Engineer: The target is an HTH HARE-type domain-containing protein from Paenibacillus, possibly just one domain of it: MTKVTQTQAVIEAMKQKGGYATLKELYVDVRQVEGVEWKTKTPDATIRRIVQNQKYFFKIRAGLWGLNEMKDSLPLEVIENNESNK

The starting binder is a nanobody, numbered sequentially along its chain: QVQLVESGGGLVQAGGSLRLSCAASGASIRYMTMTWFRQAPGKEREFVAAVGSSGGSATYLPSVKGRFTISRDNAKNTVYLQMSSLKPEDTAVYYCGGREFDRRTGTASRMYWGQGTQVTVSS

Here is the predicted structure of the unmutated complex.
């Protein structure tokens, strides 16, 4: 009934994981969000593209992504490995 | 085995206050992101609040911001949700969630969930 965008589905899946998730987790969990239309059998590539949107997501490290909305609530242990400091 | 047990739910009048507790065992909440979610009948589970390890900043659902406060007590291995100015639309089963991150291995646990505690706000 109410449509959910693929981006909103990724955001919701990440909220359900406490604000951060591996790509592997997202590949499974995002497809379980109700109201989302999937037009391809390979949604993994779509999910990888979606997390590149810096409005909503930030990279913690390879394969591990965080939700900007919850960034301040994440454990320091999750975000302290900051590649941007090299 | 990580277990989370919620308590403190009940009936309360609109405008009233209630404090929920989430007692953890099998792991220290010190190393976990602790969350509260709620689910009203016929609706999907909705994020309410989260707090990171070491008492970091909290994130709140906009509709509860300013009314609800999430906190943690690491010594008691317990997370709280202080709810005030309660409204009938806050009526739901409230679930505690937690997720542990191991910096040494770079891995995160699955999300652990409690069984829920019912909050009913009467008009």
């Amino acid at each position: 009934m109410t449509k959910v965008t693929q981006t909103q589905a990724v955001i919701e899946a990440m909220k359900q994981k406490g604000g951060y998730a591996t790509l592997k987790e997202l590949y499974v969990d995002v497809r379980q969000v109700e109201g989302v239309e999937w037009k391809t059998k390979t949604p993994d590539a779509t999910i990888r593209r979606i997390v590149q949107n810096q409005k909503y997501f930030f990279k913690i490290r390879a394969g591990l992504w965080g939700l900007n909305e919850m960034k301040d609530s994440l454990p320091l242990e999750v975000i302290e490995n900051n590649e941007s400091n090299k | 085995q990580v277990q989370l047990v919620e308590s403190g739910g009940g009936l309360v009048q609109a405008g009233g206050s209630l404090r929920l507790s989430c007692a953890a065992s099998g792991a220290s909440i010190r190393y976990m992101t602790m969350t509260w979610f709620r689910q009203a009948p016929g609706k999907e589970r909705e994020f309410v609040a989260a707090v990171g390890s070491s008492g970091g900043s909290a994130t709140y659902l906009p509709s509860v911001k300013g009314r609800f406060t999430i906190s943690r007590d690491n010594a008691k291995n317990t997370v709280y949700l202080q709810m005030s100015s309660l409204k009938p639309e806050d009526t739901a089963v409230y679930y505690c969630g937690g997720r542990e991150f191991d910096r040494r291995t770079g891995t995160a646990s699955r999300m652990y969930w409690g069984q829920g505690t019912q909050v009913t706000v009467s008009s």

Where does it sit?

Analyst: On a target surface that includes Lys15 to Glu25, Arg61 and Leu64, and Glu69 to Val78. The binder's CDR3 lies against target Lys17, Tyr20 and Glu77, its CDR2 runs beside Asp72 and Ser73, and its framework reaches Gln16 and Met70. Every structure and outcome here is a model's prediction, not a laboratory measurement.

Engineer: How does A50W+V51L+G106Y affect the favourability of binding?

Analyst: In CDR2, Ala50 grazes target Met70 and Ser73, and Val51 grazes Ser73. The backbone of Gly106 in CDR3 hydrogen-bonds to target Arg61. Predicted favourability drops sharply, and the model finds no reliable pose. The added bulk may not fit, but no single edit can be blamed.

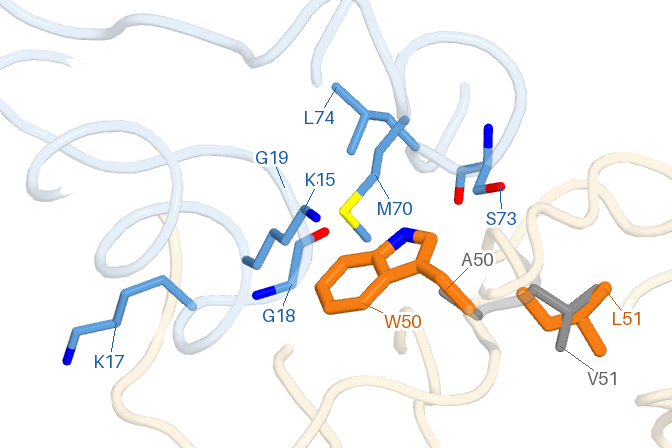
A50W and V51L overlaid on the earlier pose near target Met70 and Ser73, with old side chains gray, new ones orange and target residues blue. Each close-up shows one of several predicted models, with close polar atoms joined by dashes; the text follows the consensus of the predictions, so the two can differ.

Engineer: Does the T33K variant hold the target more tightly?

Analyst: Thr33 in CDR1 rests against target Pro75. Seemingly not; the predicted grip loosens greatly. No convincing placement remains, perhaps because a long, charged lysine is hard to accommodate beside that nonpolar ring.

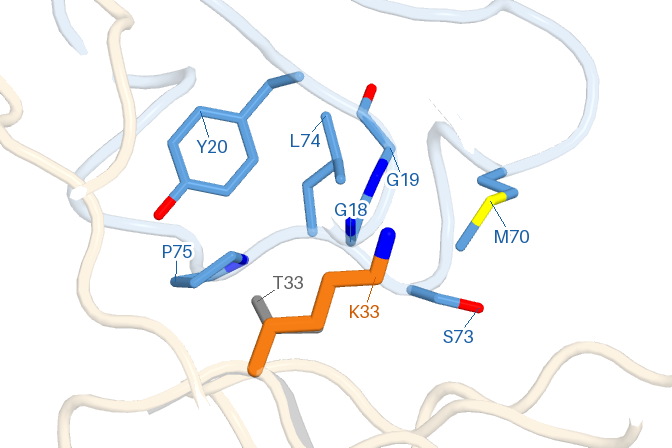
T33K overlaid on the earlier pose, with target Gly18, Ser73 and Pro75.

Engineer: What happens if we go with T35K?

Analyst: Thr35, also in CDR1, just brushes target Gly18. Predicted binding gets much weaker, with no dependable pose. A light contact need not mean spare room, and lysine may be too long for this spot.

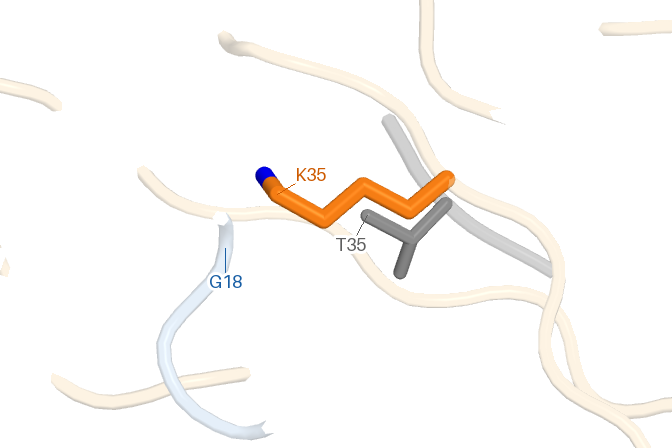
T35K beside target Gly18.

Engineer: Does A58P make this a weaker binder?

Analyst: Ala58 in CDR2 has only a glancing contact with target Ser73. Not weaker; it is predicted to be stronger, and becomes the incumbent. Proline's contact is just as faint, so contacts don't explain the gain. Its ring may hold the backbone in a useful shape.

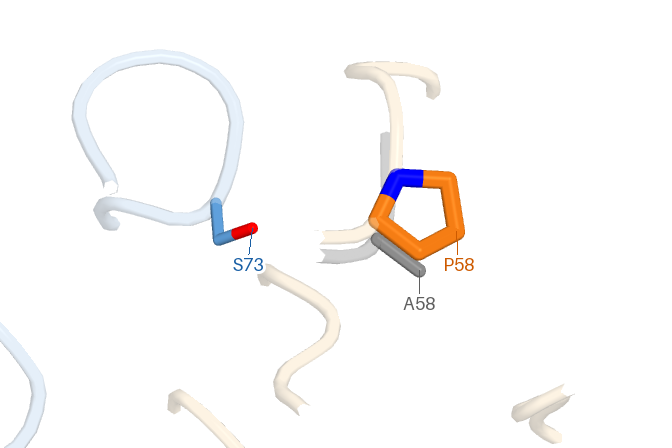
A58P beside target Ser73.

Engineer: Comment on whether M111Y favours binding.

Analyst: Met111 in CDR3 lies against target Lys17. The edit is predicted to disfavour binding. Tyrosine keeps that contact, and binder Arg103 even gains a salt bridge to target Glu77. The loss has no clear explanation, though a rigid ring may fit less well than flexible methionine.

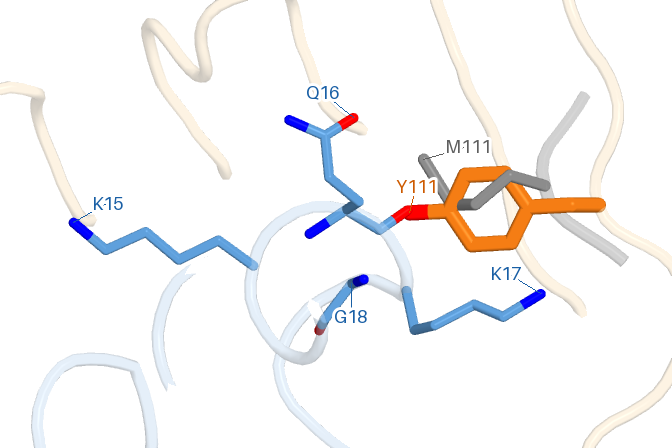
M111Y with target Gln16, Lys17 and Gly18.

Engineer: How is binding affected by S57Y?

Analyst: In the incumbent, the backbone of Ser57 in CDR2 hydrogen-bonds to target Ser73. Computed favourability goes far down. Tyrosine reaches target Leu76, but the Ser73 bond disappears, as does the one from binder Gly106 to target Arg61. The large ring probably shifts the binder's seating.

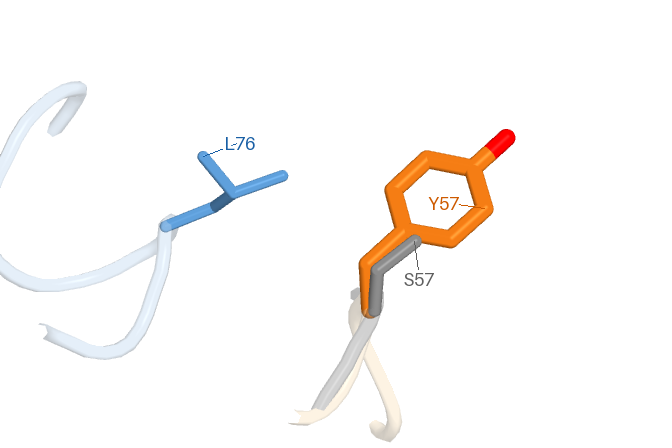
S57Y near target Leu76, with the old binder overlaid on the new pose.

Engineer: Does M111L give a tighter hold?

Analyst: It replaces the same methionine against target Lys17. Seemingly not; the modelled grip loosens. Leucine still touches the lysine, so being hydrophobic is apparently not enough. Methionine's unbranched chain may follow the lysine's hydrocarbon stem better.

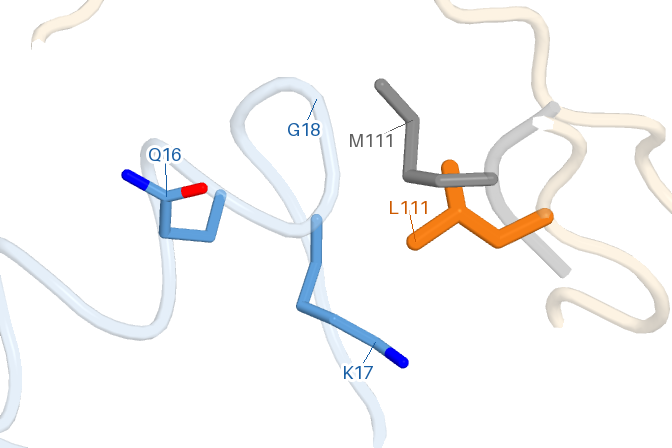
M111L with target Gln16, Lys17 and Gly18.

Engineer: What happens with R99D?

Analyst: Arg99 in CDR3 lies along target Lys17 and Tyr20, hydrogen-bonds to their backbones and forms a salt bridge with Glu25. Binding is expected to get far weaker, and the model cannot settle on a pose. Aspartate is short, cannot donate those hydrogen bonds and carries the same charge as Glu25, all of which probably matters.

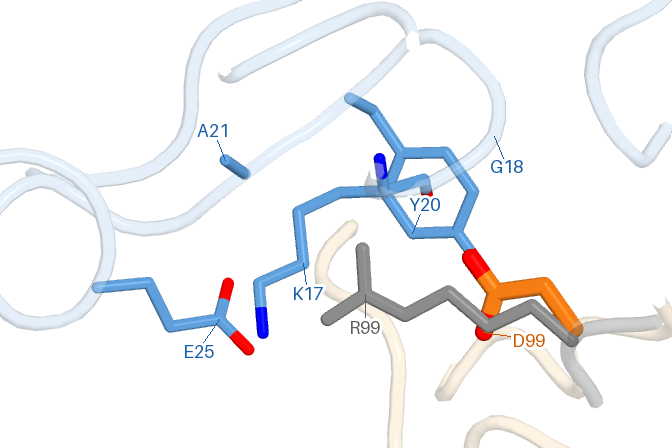
R99D overlaid on the earlier pose, with target Lys17, Tyr20 and Glu25.

Engineer: Would P58H weaken the binder?

Analyst: Pro58 only skims target Ser73. Yes, the prediction is a weaker binder. Histidine skims it too, and binder Ser57 gains a hydrogen bond to the backbone of target Asp72. A loss despite that bond fits the idea that proline contributes through backbone shape.

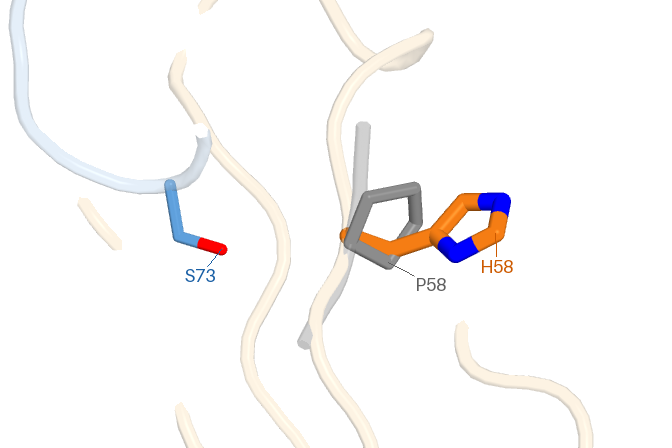
P58H beside target Ser73.

Engineer: Does Y31F+S57D+F101Q favour or disfavour binding?

Analyst: Tyr31 in CDR1 grazes target Glu77, Ser57 has its backbone bond to Ser73, and Phe101 in CDR3 sits against Glu77 and Val78. The set strongly disfavours predicted binding, leaving no trustworthy pose. Aspartate adds negative charge near target Asp72, and glutamine gives up an aromatic surface. Either could hurt, but the edits aren't separated.

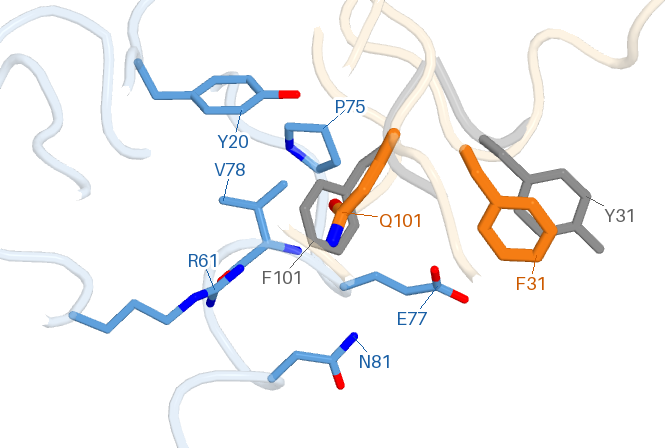
F101Q and Y31F with target Tyr20, Glu77 and Val78.

Engineer: What does G56K+T59Y+F101I do to the favourability of binding?

Analyst: In CDR2, Gly56 brushes target Asp72, while Thr59 contacts Glu69 and Met70 and hydrogen-bonds to Ser73 and the Glu69 backbone. Phe101 meets Glu77 and Val78. Favourability goes down in the prediction. Lys56 still only brushes Asp72. Tyr59 bonds to the Glu69 side chain instead, and keeps its backbone bond to Ser73 but loses the side-chain one. Ile101 touches Tyr20 and Val78, leaving Glu77. Any of these shifts could be the cost.

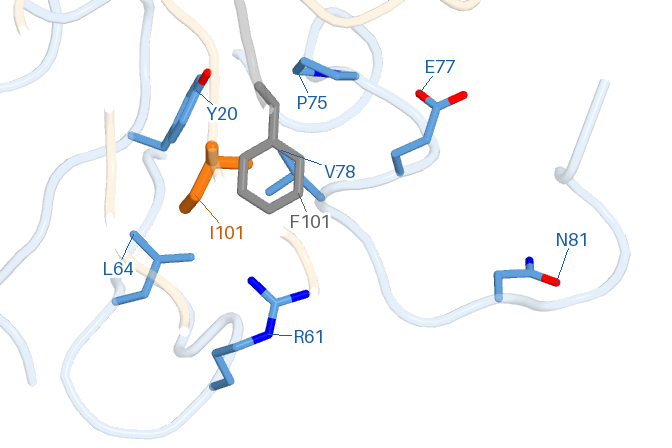
F101I with target Tyr20, Glu77 and Val78.

Engineer: Does the A50G variant grip more tightly?

Analyst: In the incumbent, the backbone of Ala50 hydrogen-bonds to target Ser73. Seemingly not; the computed hold slackens. Glycine keeps only a faint contact with Ser73. Removing the methyl group may let the backbone move too freely to maintain the bond.

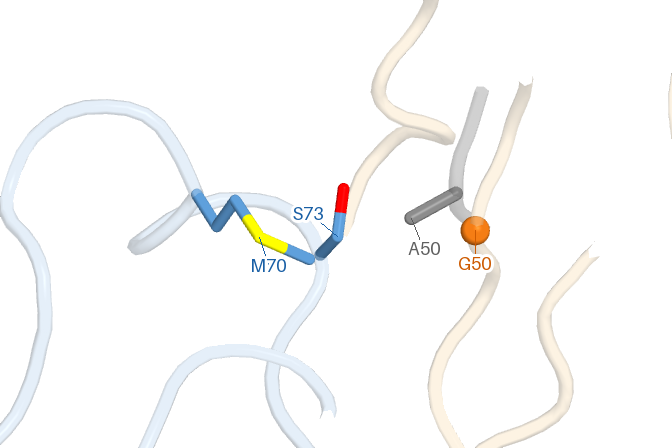
A50G with target Met70 and Ser73.

Engineer: And if we go with V51I+F101M+M111V?

Analyst: Val51 skims target Ser73, Phe101 lies against Glu77 and Val78, and Met111 against Lys17. Predicted binding gets much weaker, and no credible pose emerges. All three stay hydrophobic, which suggests shape matters, though the responsible edit is unknown.

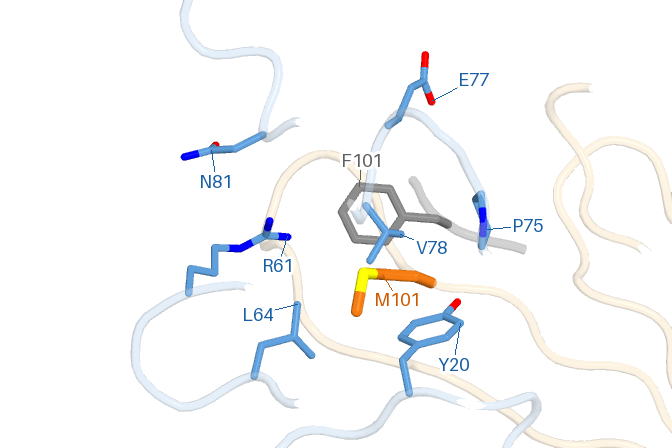
F101M with target Tyr20, Glu77 and Val78.

Engineer: Is A108P a weaker binder?

Analyst: Ala108 in CDR3 rests on target Tyr20. Not weaker; the model rates it stronger, so the incumbent now carries A58P+A108P. Proline keeps Tyr20 and also reaches target Thr22 and Leu64. Its compact ring probably fills this largely nonpolar patch better and may steady the loop.

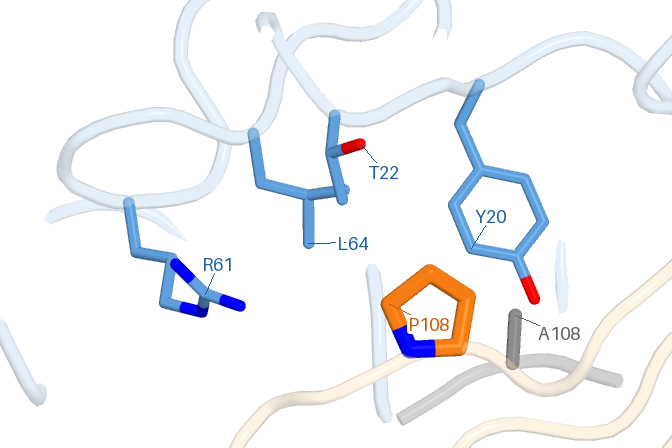
A108P with target Tyr20, Thr22 and Leu64.

Engineer: Comment on how M32Q+R103K+P108Y affects binding.

Analyst: Met32 in CDR1 grazes target Pro75, Arg103 in CDR3 lies against Glu77, and Pro108 covers Tyr20, Thr22 and Leu64. The combination is predicted to disfavour binding heavily. Gln32 has no stable contact, and Lys103 hardly reaches Glu77. Tyr108 keeps proline's partners, adds Val78 and hydrogen-bonds to Arg61, but binder Gly106 loses its own Arg61 bond. Binder Thr33 and Thr59 gain contacts with target Ser73 and Glu69, respectively. The new contacts may reflect a strained rearrangement, with no one edit clearly at fault.

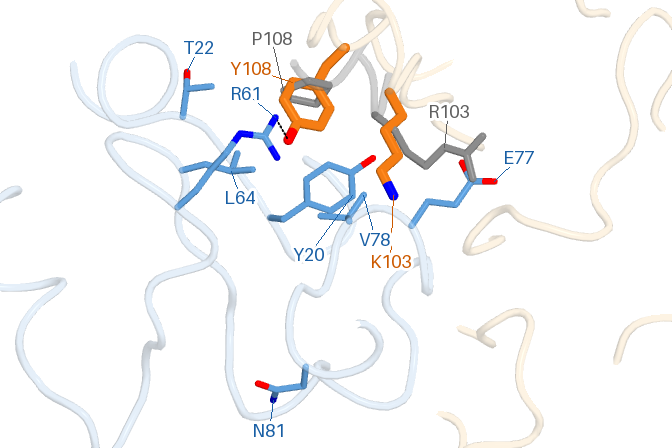
P108Y and R103K with target Tyr20, Arg61, Leu64 and Glu77.

Engineer: How does M111Y affect favourability now that Pro108 is in place?

Analyst: Met111 still lies against target Lys17. Predicted favourability goes down. Tyrosine retains the contact, but binder Arg99 loses both its packing and its hydrogen bond with Lys17. Here the ring may disturb a neighbour that shares the same target residue.

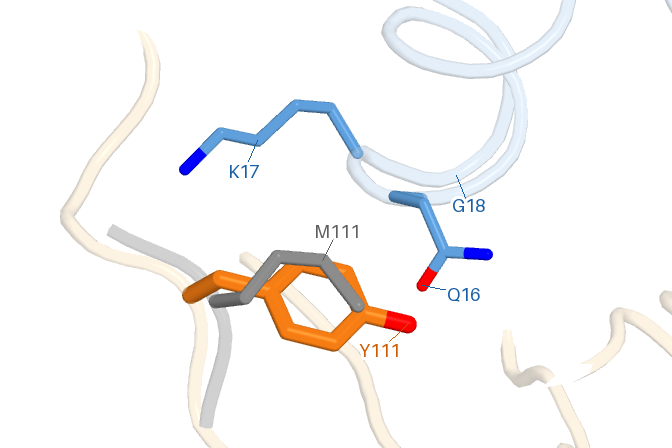
M111Y in the Pro108 background, with target Gln16, Lys17 and Gly18.

Engineer: Does R99L hold on more tightly?

Analyst: Arg99 has its salt bridge to target Glu25, plus packing and backbone bonds at Lys17 and Tyr20. Seemingly not; the predicted grip is far looser, with no reliable placement. Leucine is neutral, so repulsion alone is unlikely to explain the aspartate result. The site appears to need arginine's reach and charged, hydrogen-bonding tip.

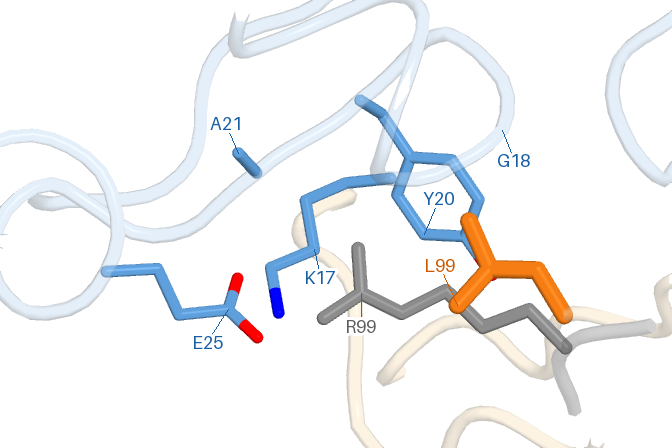
R99L overlaid on the earlier pose, with target Lys17, Tyr20 and Glu25.

Engineer: What happens to binding with T33N+S54T+E100R?

Analyst: In the incumbent, Thr33 touches target Gly18 and hydrogen-bonds to the Ser73 backbone. Ser54 in CDR2 has no lasting contact, and the backbone of Glu100 in CDR3 bonds to target Tyr20. Predicted binding improves, making this the incumbent. Asn33 bonds to the Gly18 backbone and rests against Pro75, Thr54 reaches Leu76, and Arg100 only grazes Tyr20. Asparagine's short amide and threonine's extra methyl plausibly suit those partners, and arginine may complement the acidic surface nearby. The credit belongs to the set.

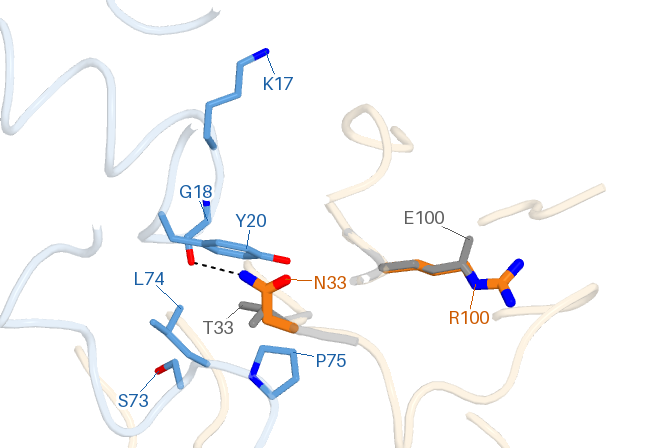
T33N and E100R with target Gly18, Tyr20, Ser73 and Pro75.

Engineer: Which design is best overall?

Analyst: That one, carrying T33N+S54T+A58P+E100R+A108P. It is predicted to bind far better than the start, with a confidently modelled interface: QVQLVESGGGLVQAGGSLRLSCAASGASIRYMNMTWFRQAPGKEREFVAAVGSTGGSPTYLPSVKGRFTISRDNAKNTVYLQMSSLKPEDTAVYYCGGRRFDRRTGTPSRMYWGQGTQVTVSS

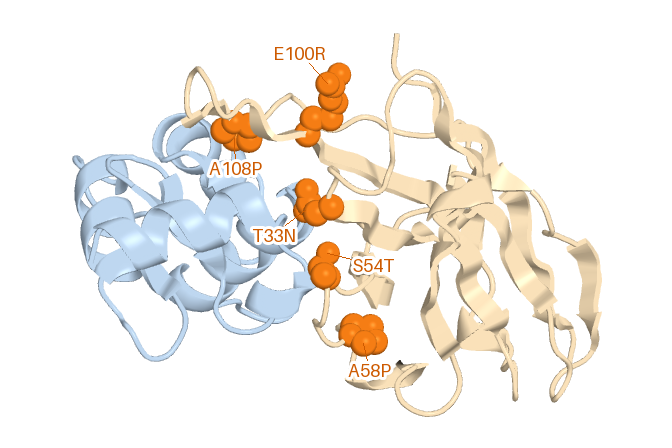
The final complex, with the target pale blue, the binder pale orange and side chains that differ from the start as orange spheres.

Engineer: What does this target want from a binder?

Analyst: In CDR3, the predictions favour arginine at 99 for target Glu25 and the backbones of Lys17 and Tyr20, flexible methionine at 111 against Lys17, and compact proline at 108 on Tyr20, Thr22 and Leu64. The best design also keeps Phe101 against Tyr20, Glu77 and Val78, Arg103 against Glu77, and Gly106 bonded to Arg61, though those positions change only in combinations.

In CDR2, they favour proline at 58 and small residues at 50 and 57, with alanine better than glycine at 50. Thr59 stays against target Glu69 and Met70, while Asn33, Thr54 and Arg100 are supported as a group. The unedited framework residues Phe37, Arg45 and Phe47 cover target Lys15, Gln16 and Met70.

The predictions argue against lysine at binder positions 33 or 35, tyrosine at 57, tyrosine or leucine at 111, and giving up Arg99. They favour modest changes in fit and backbone shape over large side chains, even when the larger ones make new contacts.